The target is a YdhG-like domain-containing protein from Pseudomonadota, and the sequence used here may be just one domain of it. Its binding site spans a helix near the N terminus, several strands and neighbouring loops. The binder is a helical minibinder of 76 residues. Nothing here is measured experimentally; all structures and binding effects are computational predictions.

Target sequence: MAKKSIQELLDDVRLLGDEQFSLLEPVRALVKQTIPAVTEEVKYGGIMFSSGQPFCGVFAYKHHVSVEFSNGARIPDSLGHLEGAGKGRRHIKLHSAEDINTKKLAHYLPLALEAARGAA

Starting binder: MVEYSSLNEAEKKFVDLHIKLARLIRGLSGLSEKEREKQNETIARKDDKLEDLFDDLDDDERERASEYIMQWRASQ

Modelled complex:
Amino acid sequence: MAKKSIQELLDDVRLLGDEQFSLLEPVRALVKQTIPAVTEEVKYGGIMFSSGQPFCGVFAYKHHVSVEFSNGARIPDSLGHLEGAGKGRRHIKLHSAEDINTKKLAHYLPLALEAARGAA
Amino acid sequence: MVEYSSLNEAEKKFVDLHIKLARLIRGLSGLSEKEREKQNETIARKDDKLEDLFDDLDDDERERASEYIMQWRASQ
């Protein structure tokens, strides 16, 4: 079974464009800063983060980065930045690094972990 | 081993588009600047569609599609 490393994924994202890479890295750093001792693995073409449970994935697309929360429907969303209509998954789309702050990504990360642990 | 014929319709749509996009992206370095600009527009439109398809897959579908794509990558 051949698993893609984080570095291989980052190299692929650079082929999409430097802008996507420049957005992906701050998001990845924020997750690791906000949730101590997370693990990361490449899955589904993105980075899946876990702390006991998988709780979010980060996916680079041509014009945005999507941060998906596996149990996003369980996250209280008074701020209203979560998108998605599925049974459990929600996401936030980031079109620039400024969106990390304006869409309050750091607020959602610990809530996403709590939601994932509560659903387990 | 996951065979293409064992995939459902949603999984097939996703893997087909994923593989097409992977080939387009790998081909970017071989293109002129003008050709690359046009190809990037195509990639952007298909990437938006790929995201929509991915969002609609359930967890089992995502695992099966991912396994198929990994098998395809290993065969390259």
């Amino acid at each position: 079974m051949a698993k893609k490393s984080i570095q291989e994924l980052l190299d692929d994202v650079r082929l999409l464009g430097d802008e996507q890479f420049s957005l992906l890295e701050p998001v990845r750093a924020l997750v690791k800063q906000t949730i101590p001792a997370v693990t990361e693995e490449v899955k589904y073409g993105g980075i899946m983060f876990s702390s006991g449970q998988p709780f979010c994935g980060v996916f680079a697309y041509k014009h945005h980065v999507s941060v998906e929360f596996s149990n996003g429907a369980r996250i209280p969303d008074s701020l209203g930045h979560l998108e998605g209509a599925g049974k459990g998954r929600r996401h936030i789309k980031l079109h620039s690094a400024e969106d990390i702050n304006t869409k309050k990504l750091a607020h959602y990360l610990p809530l996403a972990l709590e939601a994932a642990r509560g659903a387990a | 081993m996951v065979e293409y014929s064992s995939l459902n319709e949603a999984e097939k749509k996703f893997v087909d588009l994923h593989i097409k996009l992977a080939r387009l992206i790998r081909g970017l370095s071989g293109l002129s600047e003008k050709e690359r600009e046009k190809q990037n527009e195509t990639i952007a439109r298909k990437d938006d569609k790929l995201e929509d398809l991915f969002d609609d897959l359930d967890d089992d579908e995502r695992e099966r599609a991912s396994e198929y794509i990994m098998q395809w990558r290993a065969s390259q």

The target's helix presents acidic Glu8 and Asp12 alongside Leu15 and Leu16. Its strands and loops supply aromatic Tyr44, Phe59 and Tyr61, basic Lys43, Lys62, Arg89 and Lys93, several histidines, and acidic Glu68. Each round alters the template, meaning the best design so far, and is judged against it.

In round 1, changing isoleucine 25 to threonine and leucine 28 to lysine is predicted to make the binder bind better. Ile25 lay against the target's Leu15 and Leu16, whereas Thr25 meets target Lys62, and Lys28 has no lasting partner. The binder shifts, picking up contacts with target His63. Neither change can be credited alone, and both enter the template.

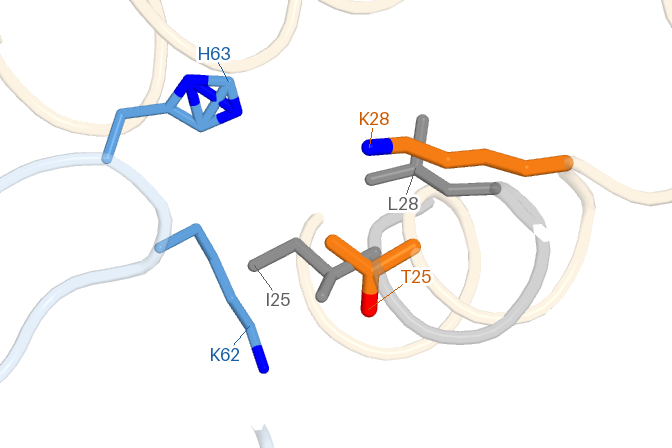
Isoleucine 25 to threonine and leucine 28 to lysine near target Lys62 and His63, with the old binder laid onto the new pose, old side chains gray, new ones orange and target residues blue. In every panel, a dashed line is a polar contact in that particular model; some don't hold up in repeat predictions, and the text doesn't count them.

Built into the template in round 2, aspartate 55 to glutamate and serine 66 to asparagine tighten predicted binding. The longer Glu55 keeps a backbone hydrogen bond to target Arg89, now rests against that residue, and adds a hydrogen bond to target His91. Asn66 sits against target Tyr44, which the serine only grazed. Extra reach may help at either position, and both changes are kept.

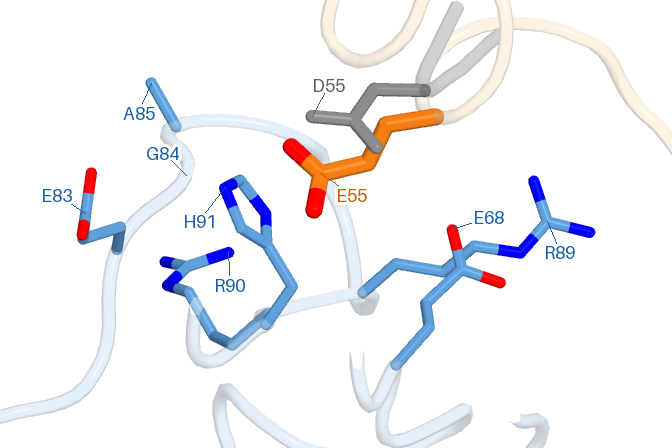
Aspartate 55 to glutamate, with target residues including Glu68, Arg89 and His91.

In round 3, the expected effect of aspartate 47 to methionine on affinity is beneficial. The aspartate hydrogen-bonded to the backbone of target Lys62 and His63. Methionine gives up those bonds but lies among the target's Leu16, Tyr61 and Lys62, a patch that appears to suit a flexible nonpolar chain. The binder shifts again, bringing Thr25 onto target Leu15 and letting Lys28 hydrogen-bond to the target backbone at Leu15 and Leu16. Met47 joins the template.

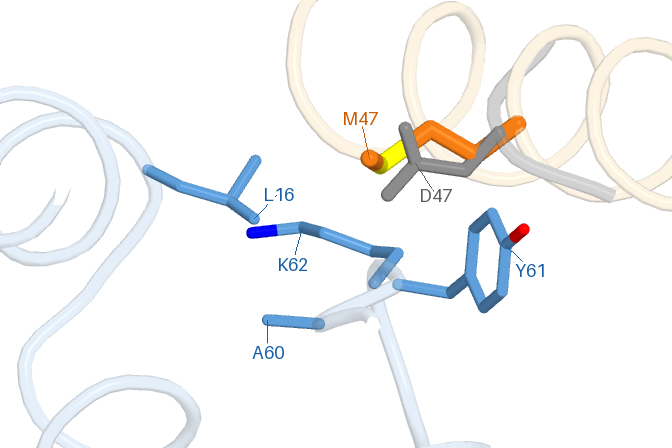
Aspartate 47 to methionine among target Leu16, Ala60, Tyr61 and Lys62, with the old binder laid onto the new pose.

For round 4, phenylalanine 54 to glutamate with arginine 73 to aspartate, the entry is a large decrease in predicted binding. The variant cannot be placed reliably. In the template, Phe54 rests on target Tyr44 and Phe59, and Arg73 forms a salt bridge with target Asp12. A charge in the aromatic patch and an acid facing another acid could each be costly, and neither is kept.

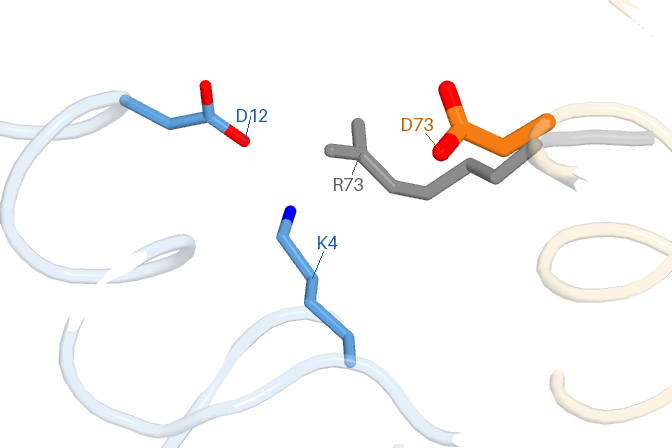
Arginine 73 to aspartate near target Lys4 and Asp12, with the variant laid onto the template's pose.

If methionine 47 to isoleucine and glutamate 67 to tyrosine are made, as in round 5, the binder is expected to bind far worse. Neither new side chain holds a contact, and the binder moves, detaching Thr25 and Lys28 from the target's leucines. The shorter, branched isoleucine may lack methionine's reach, though its effect is not isolated. The template stands.

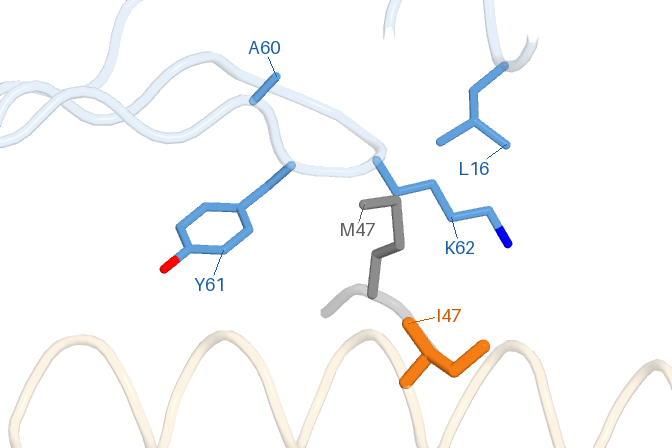
Methionine 47 to isoleucine, with target Leu16, Ala60, Tyr61 and Lys62.

Introduced in round 6, phenylalanine 54 to leucine roughly preserves modelled binding. Leucine touches the same target rings, Tyr44 and Phe59, suggesting that nonpolar bulk matters more here than aromaticity. The template keeps Phe54.

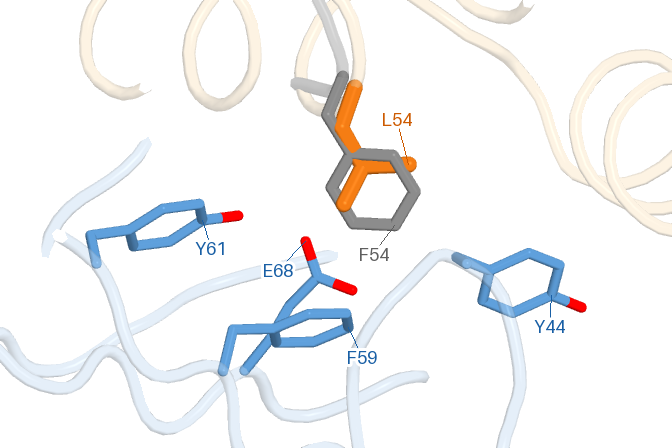
Phenylalanine 54 to leucine, with target Tyr44, Phe59, Tyr61 and Glu68.

Round 7 tries lysine 28 to isoleucine with methionine 47 to asparagine, and the computed effect on affinity is strongly detrimental. Isoleucine cannot replace the lysine's hydrogen bonds to the target backbone, and the short, polar Asn47 loses methionine's hold on target Leu16, Tyr61 and Lys62. The binder shifts, and either loss could be responsible. Both changes are dropped.

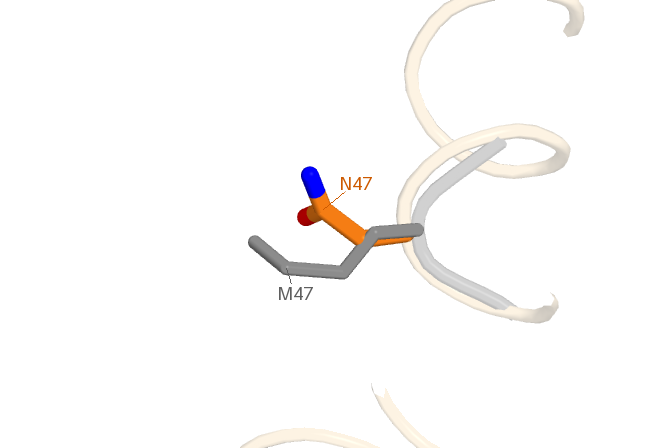
Methionine 47 to asparagine, with the old binder laid onto the new pose and no target residue near enough to draw.

Round 8, glutamate 51 to asparagine with glutamate 55 to alanine, registers a large decrease in predicted binding. Glu51 leans on target Tyr61, hydrogen-bonds to target His64 and forms a salt bridge with target Lys93. Asn51 keeps only the tyrosine contact. Ala55 settles against target His91, which Glu55 by now only brushed, and the pose moves. The missing polar links are a plausible cause, and the template is unchanged.

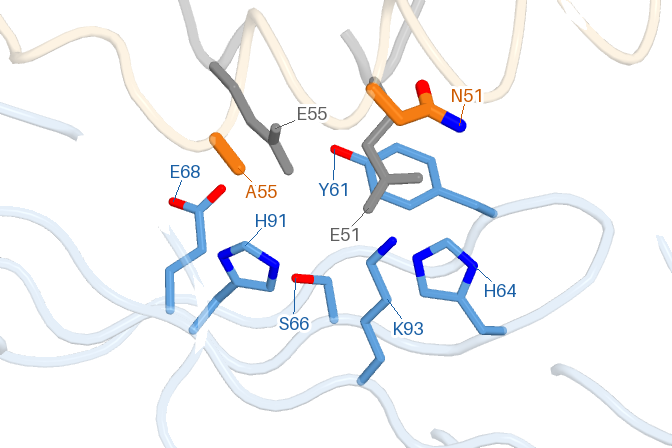
Glutamate 51 to asparagine and glutamate 55 to alanine, with target residues including Tyr61, His64, His91 and Lys93.

With glutamate 51 to aspartate and aspartate 59 to asparagine in round 9, the binder is predicted to bind far worse. No dependable bound arrangement emerges. Asp51 keeps the charge but may fall short of target Lys93, while Asn59 lacks the charge that paired with target Arg89. The two effects cannot be separated, and both changes are discarded.

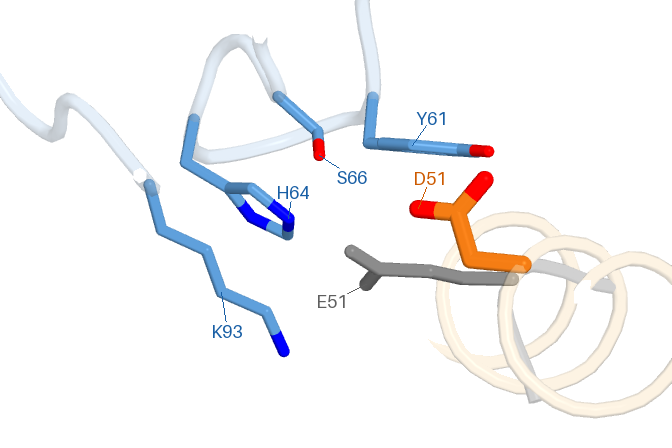
Glutamate 51 to aspartate near target Tyr61, His64, Ser66 and Lys93, with the variant laid onto the template's pose.

Engineered into the template in round 10, histidine 18 to phenylalanine and glutamate 51 to glutamine loosen predicted binding. His18 only skimmed target Tyr44 and Gly45, and Phe18 finds no steady partner. Gln51 stays against target Tyr61 and hydrogen-bonds to target His64 and Ser66, but the salt bridge is gone. This hints that hydrogen bonds do not fully replace the charge. Neither change is retained.

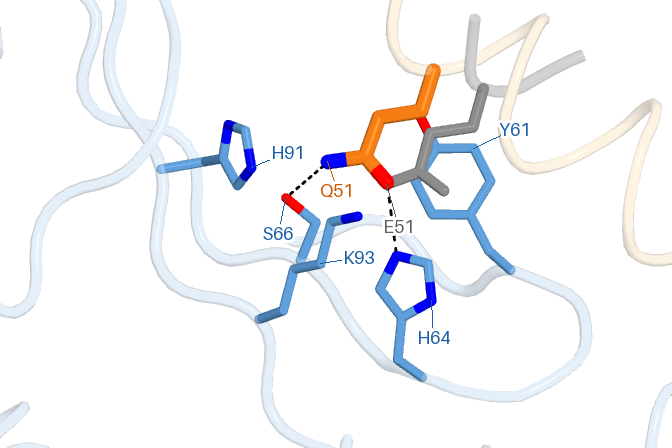
Glutamate 51 to glutamine, with target Tyr61, His64, Ser66, His91 and Lys93.

In round 11, the expected effect on affinity of glutamate 51 to asparagine alone is strongly detrimental. Asn51 still contacts the target's Tyr61 and His64 but cannot form the salt bridge with its Lys93. The binder's Glu55 takes over that lysine, apparently without making up the loss, so where the acid sits seems to matter. Glu51 stays.

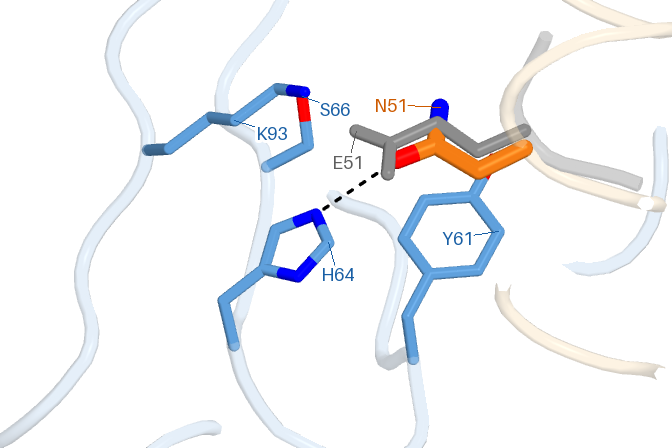
Glutamate 51 to asparagine, with target Tyr61, His64, Ser66 and Lys93.

For round 12, arginine 62 to tyrosine, the entry is a large decrease in computed binding. The binder's Arg62 lies against target Tyr44 and Arg89 and forms a salt bridge with target Glu68. With tyrosine there, the binder's placement becomes uncertain. A rigid, neutral ring probably cannot supply the same reach and charge, and the template keeps arginine.

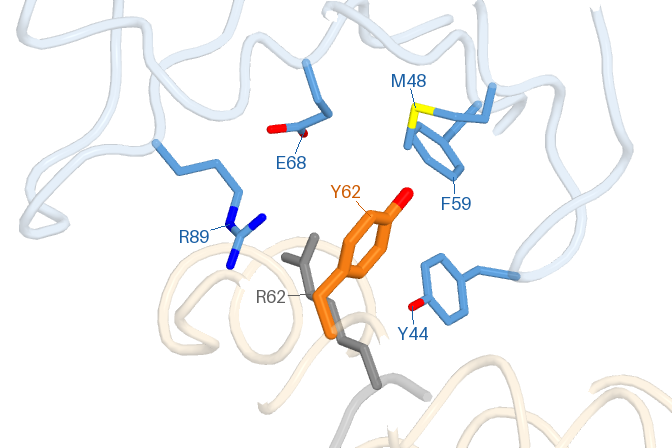
Arginine 62 to tyrosine, with target Tyr44, Met48, Phe59, Glu68 and Arg89.

If glutamate 51 to arginine is made, as in round 13, the binder is expected to bind far worse. The modelled complex is too uncertain to show new contacts. A bulky positive side chain where an acid paired with target Lys93 would plausibly turn attraction into repulsion. The change is set aside.

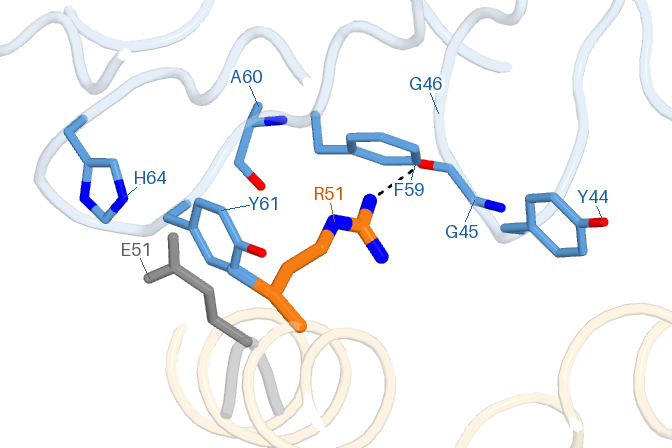
Glutamate 51 to arginine, with target residues including Tyr44, Phe59, Tyr61 and His64.

Introduced in round 14, asparagine 40 to phenylalanine and arginine 73 to tyrosine greatly loosen predicted binding. Position 40 leaves target Lys62 for target Leu15 and Leu16, and the binder's Lys28 loses its hydrogen bonds there, perhaps displaced by the ring. Tyr73 hydrogen-bonds to target Lys4 but gives up the salt bridge to target Asp12. Either trade could be costly, and the template stands.

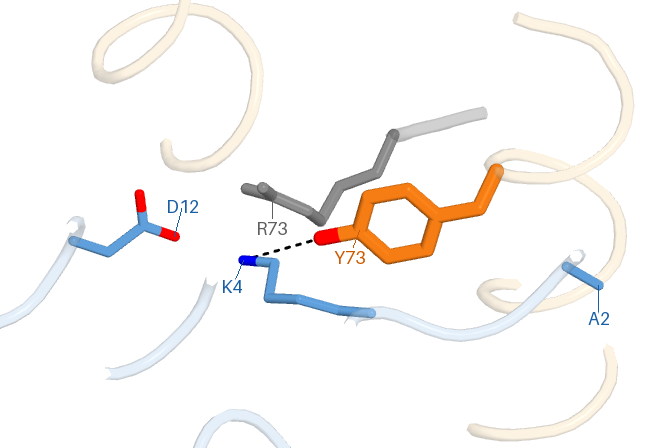
Arginine 73 to tyrosine, with target Ala2, Lys4 and Asp12.

In round 15, the computed effect of alanine 22 to isoleucine on affinity is beneficial. Neither residue has a steady contact with the target, so the effect is presumably indirect. Elsewhere, the binder's Arg26 gains a salt bridge with target Glu8, and its Arg73 no longer sits beside the like-charged target Lys4. The larger side chain may adjust how the binder's helices fit together. Ile22 enters the template.

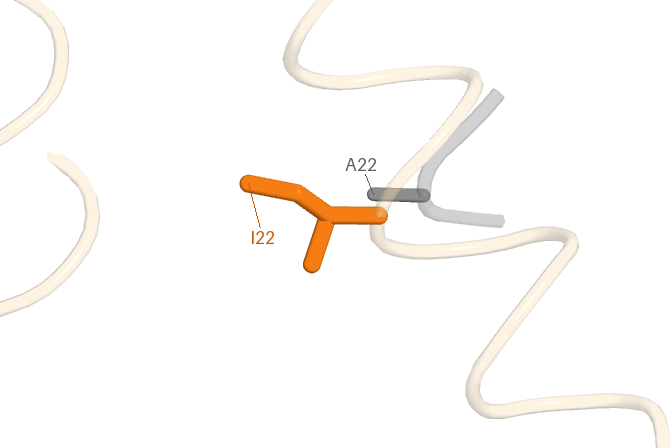
Alanine 22 to isoleucine, with no target residue near enough to draw.

Round 16 repeats phenylalanine 54 to leucine on the new template and registers essentially no change in predicted binding. Leucine again covers target Tyr44 and Phe59 as the ring does. Phe54 remains.

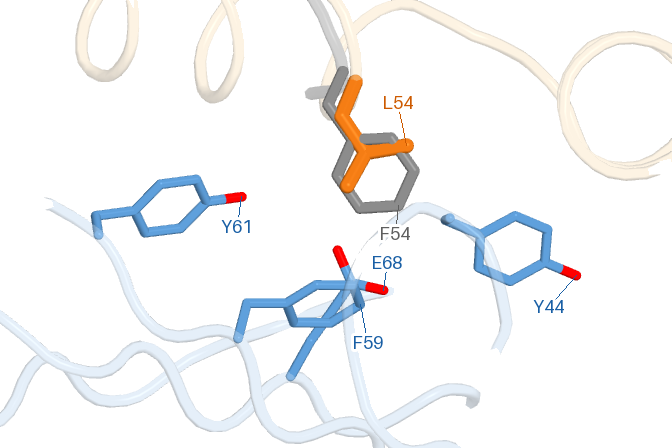
Phenylalanine 54 to leucine beside target Tyr44, Phe59, Tyr61 and Glu68.

With glutamate 51 to serine and aspartate 58 to glycine in round 17, the binder is predicted to bind far worse. Ser51 touches the target's Tyr61 but loses the links to its His64 and Lys93. Position 58 only grazes target Arg89 either way. The contacts point to position 51, although glycine might also loosen the binder's loop. Neither change is kept.

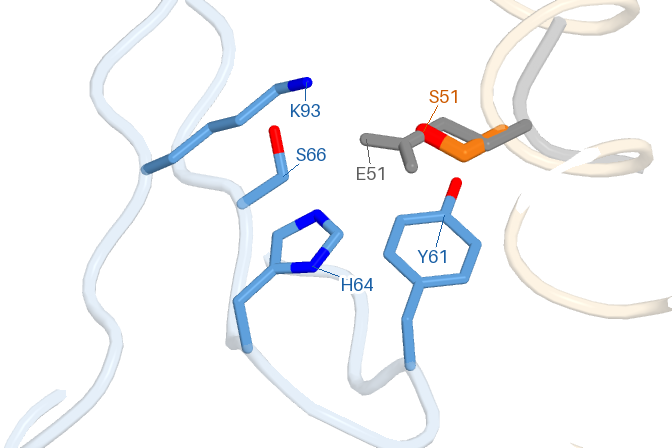
Glutamate 51 to serine, with target Tyr61, His64, Ser66 and Lys93.

Built into the template in round 18, glutamate 55 to glutamine and asparagine 66 to glutamate weaken modelled binding. Local contacts do not explain this: Glu66 keeps the asparagine's contacts with target Lys43 and Tyr44, and Gln55 makes a backbone hydrogen bond to target Arg89. Farther off, the binder's Arg26 and Arg73 lose their salt bridges to target Glu8, which may contribute. The template is unchanged.

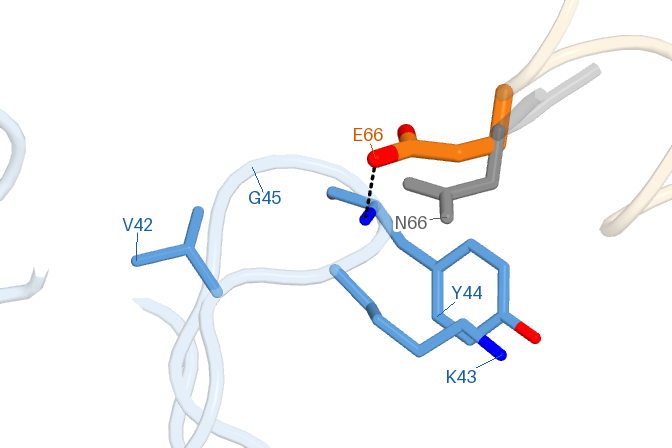
Asparagine 66 to glutamate, with target Val42, Lys43, Tyr44 and Gly45.

Round 19 pairs lysine 20 to glutamate with threonine 25 to isoleucine, and the expected effect on affinity is beneficial. Position 20 has no lasting target contact before or after. Ile25, the starting residue restored, meets target Leu15 and Leu16 just as threonine did, and its wholly nonpolar side chain may suit them better. The charge reversal could also contribute, and both changes are kept.

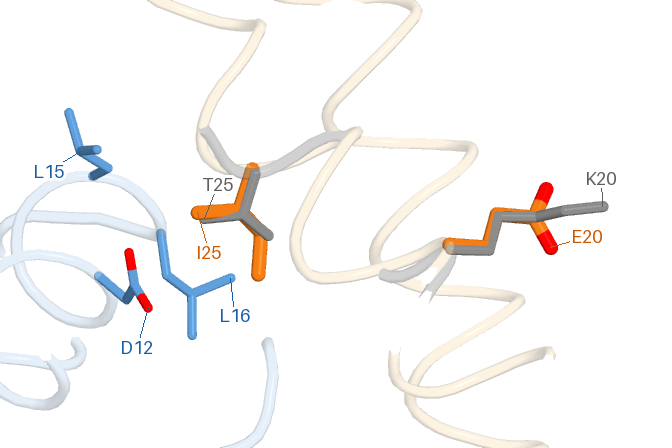
Threonine 25 to isoleucine and lysine 20 to glutamate, with target Asp12, Leu15 and Leu16.

The round 19 design is the best overall and is predicted to bind far better than the start. It differs from the start by Glu20, Ile22, Lys28, Met47, Glu55 and Asn66.

Final binder: MVEYSSLNEAEKKFVDLHIELIRLIRGKSGLSEKEREKQNETIARKMDKLEDLFEDLDDDERERANEYIMQWRASQ

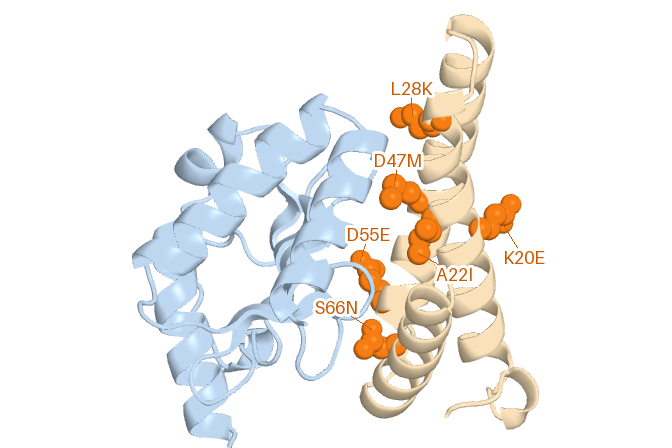
The whole final complex, with the target pale blue, the binder pale orange and side chains that differ from the start as orange spheres.

Against this target, the predictions favor nonpolar contacts flanked by well-placed charges. The clearest preferences are for glutamate at binder position 51, reaching target His64 and Lys93, and arginine at 62, pairing with target Glu68. Position 47 does best with a long, flexible nonpolar chain, methionine, against target Leu16, Tyr61 and Lys62. Position 54 accepts phenylalanine or leucine over target Tyr44 and Phe59, and isoleucine is favored over alanine at 22, away from direct contact.

Other features of the favored design rest on paired changes or contacts alone. On the target's helix, binder Ile25 covers the two leucines, Lys28 hydrogen-bonds to their backbone, and Arg26 and Arg73 pair with target Glu8 and Asp12. Binder Glu63 and Asn66 engage target Lys43 and Tyr44, while binder Asp59 and the backbone at 55 and 57 hold target Arg89.

The predictions argue against neutralizing or reversing the charge of Glu51, or replacing Arg62 with tyrosine. With less certainty, since these came in pairs, they also disfavor a shorter acid at 51, shorter side chains at 47, an acid at 54, a bulky ring at 40 and the loss of the positive charge at 73.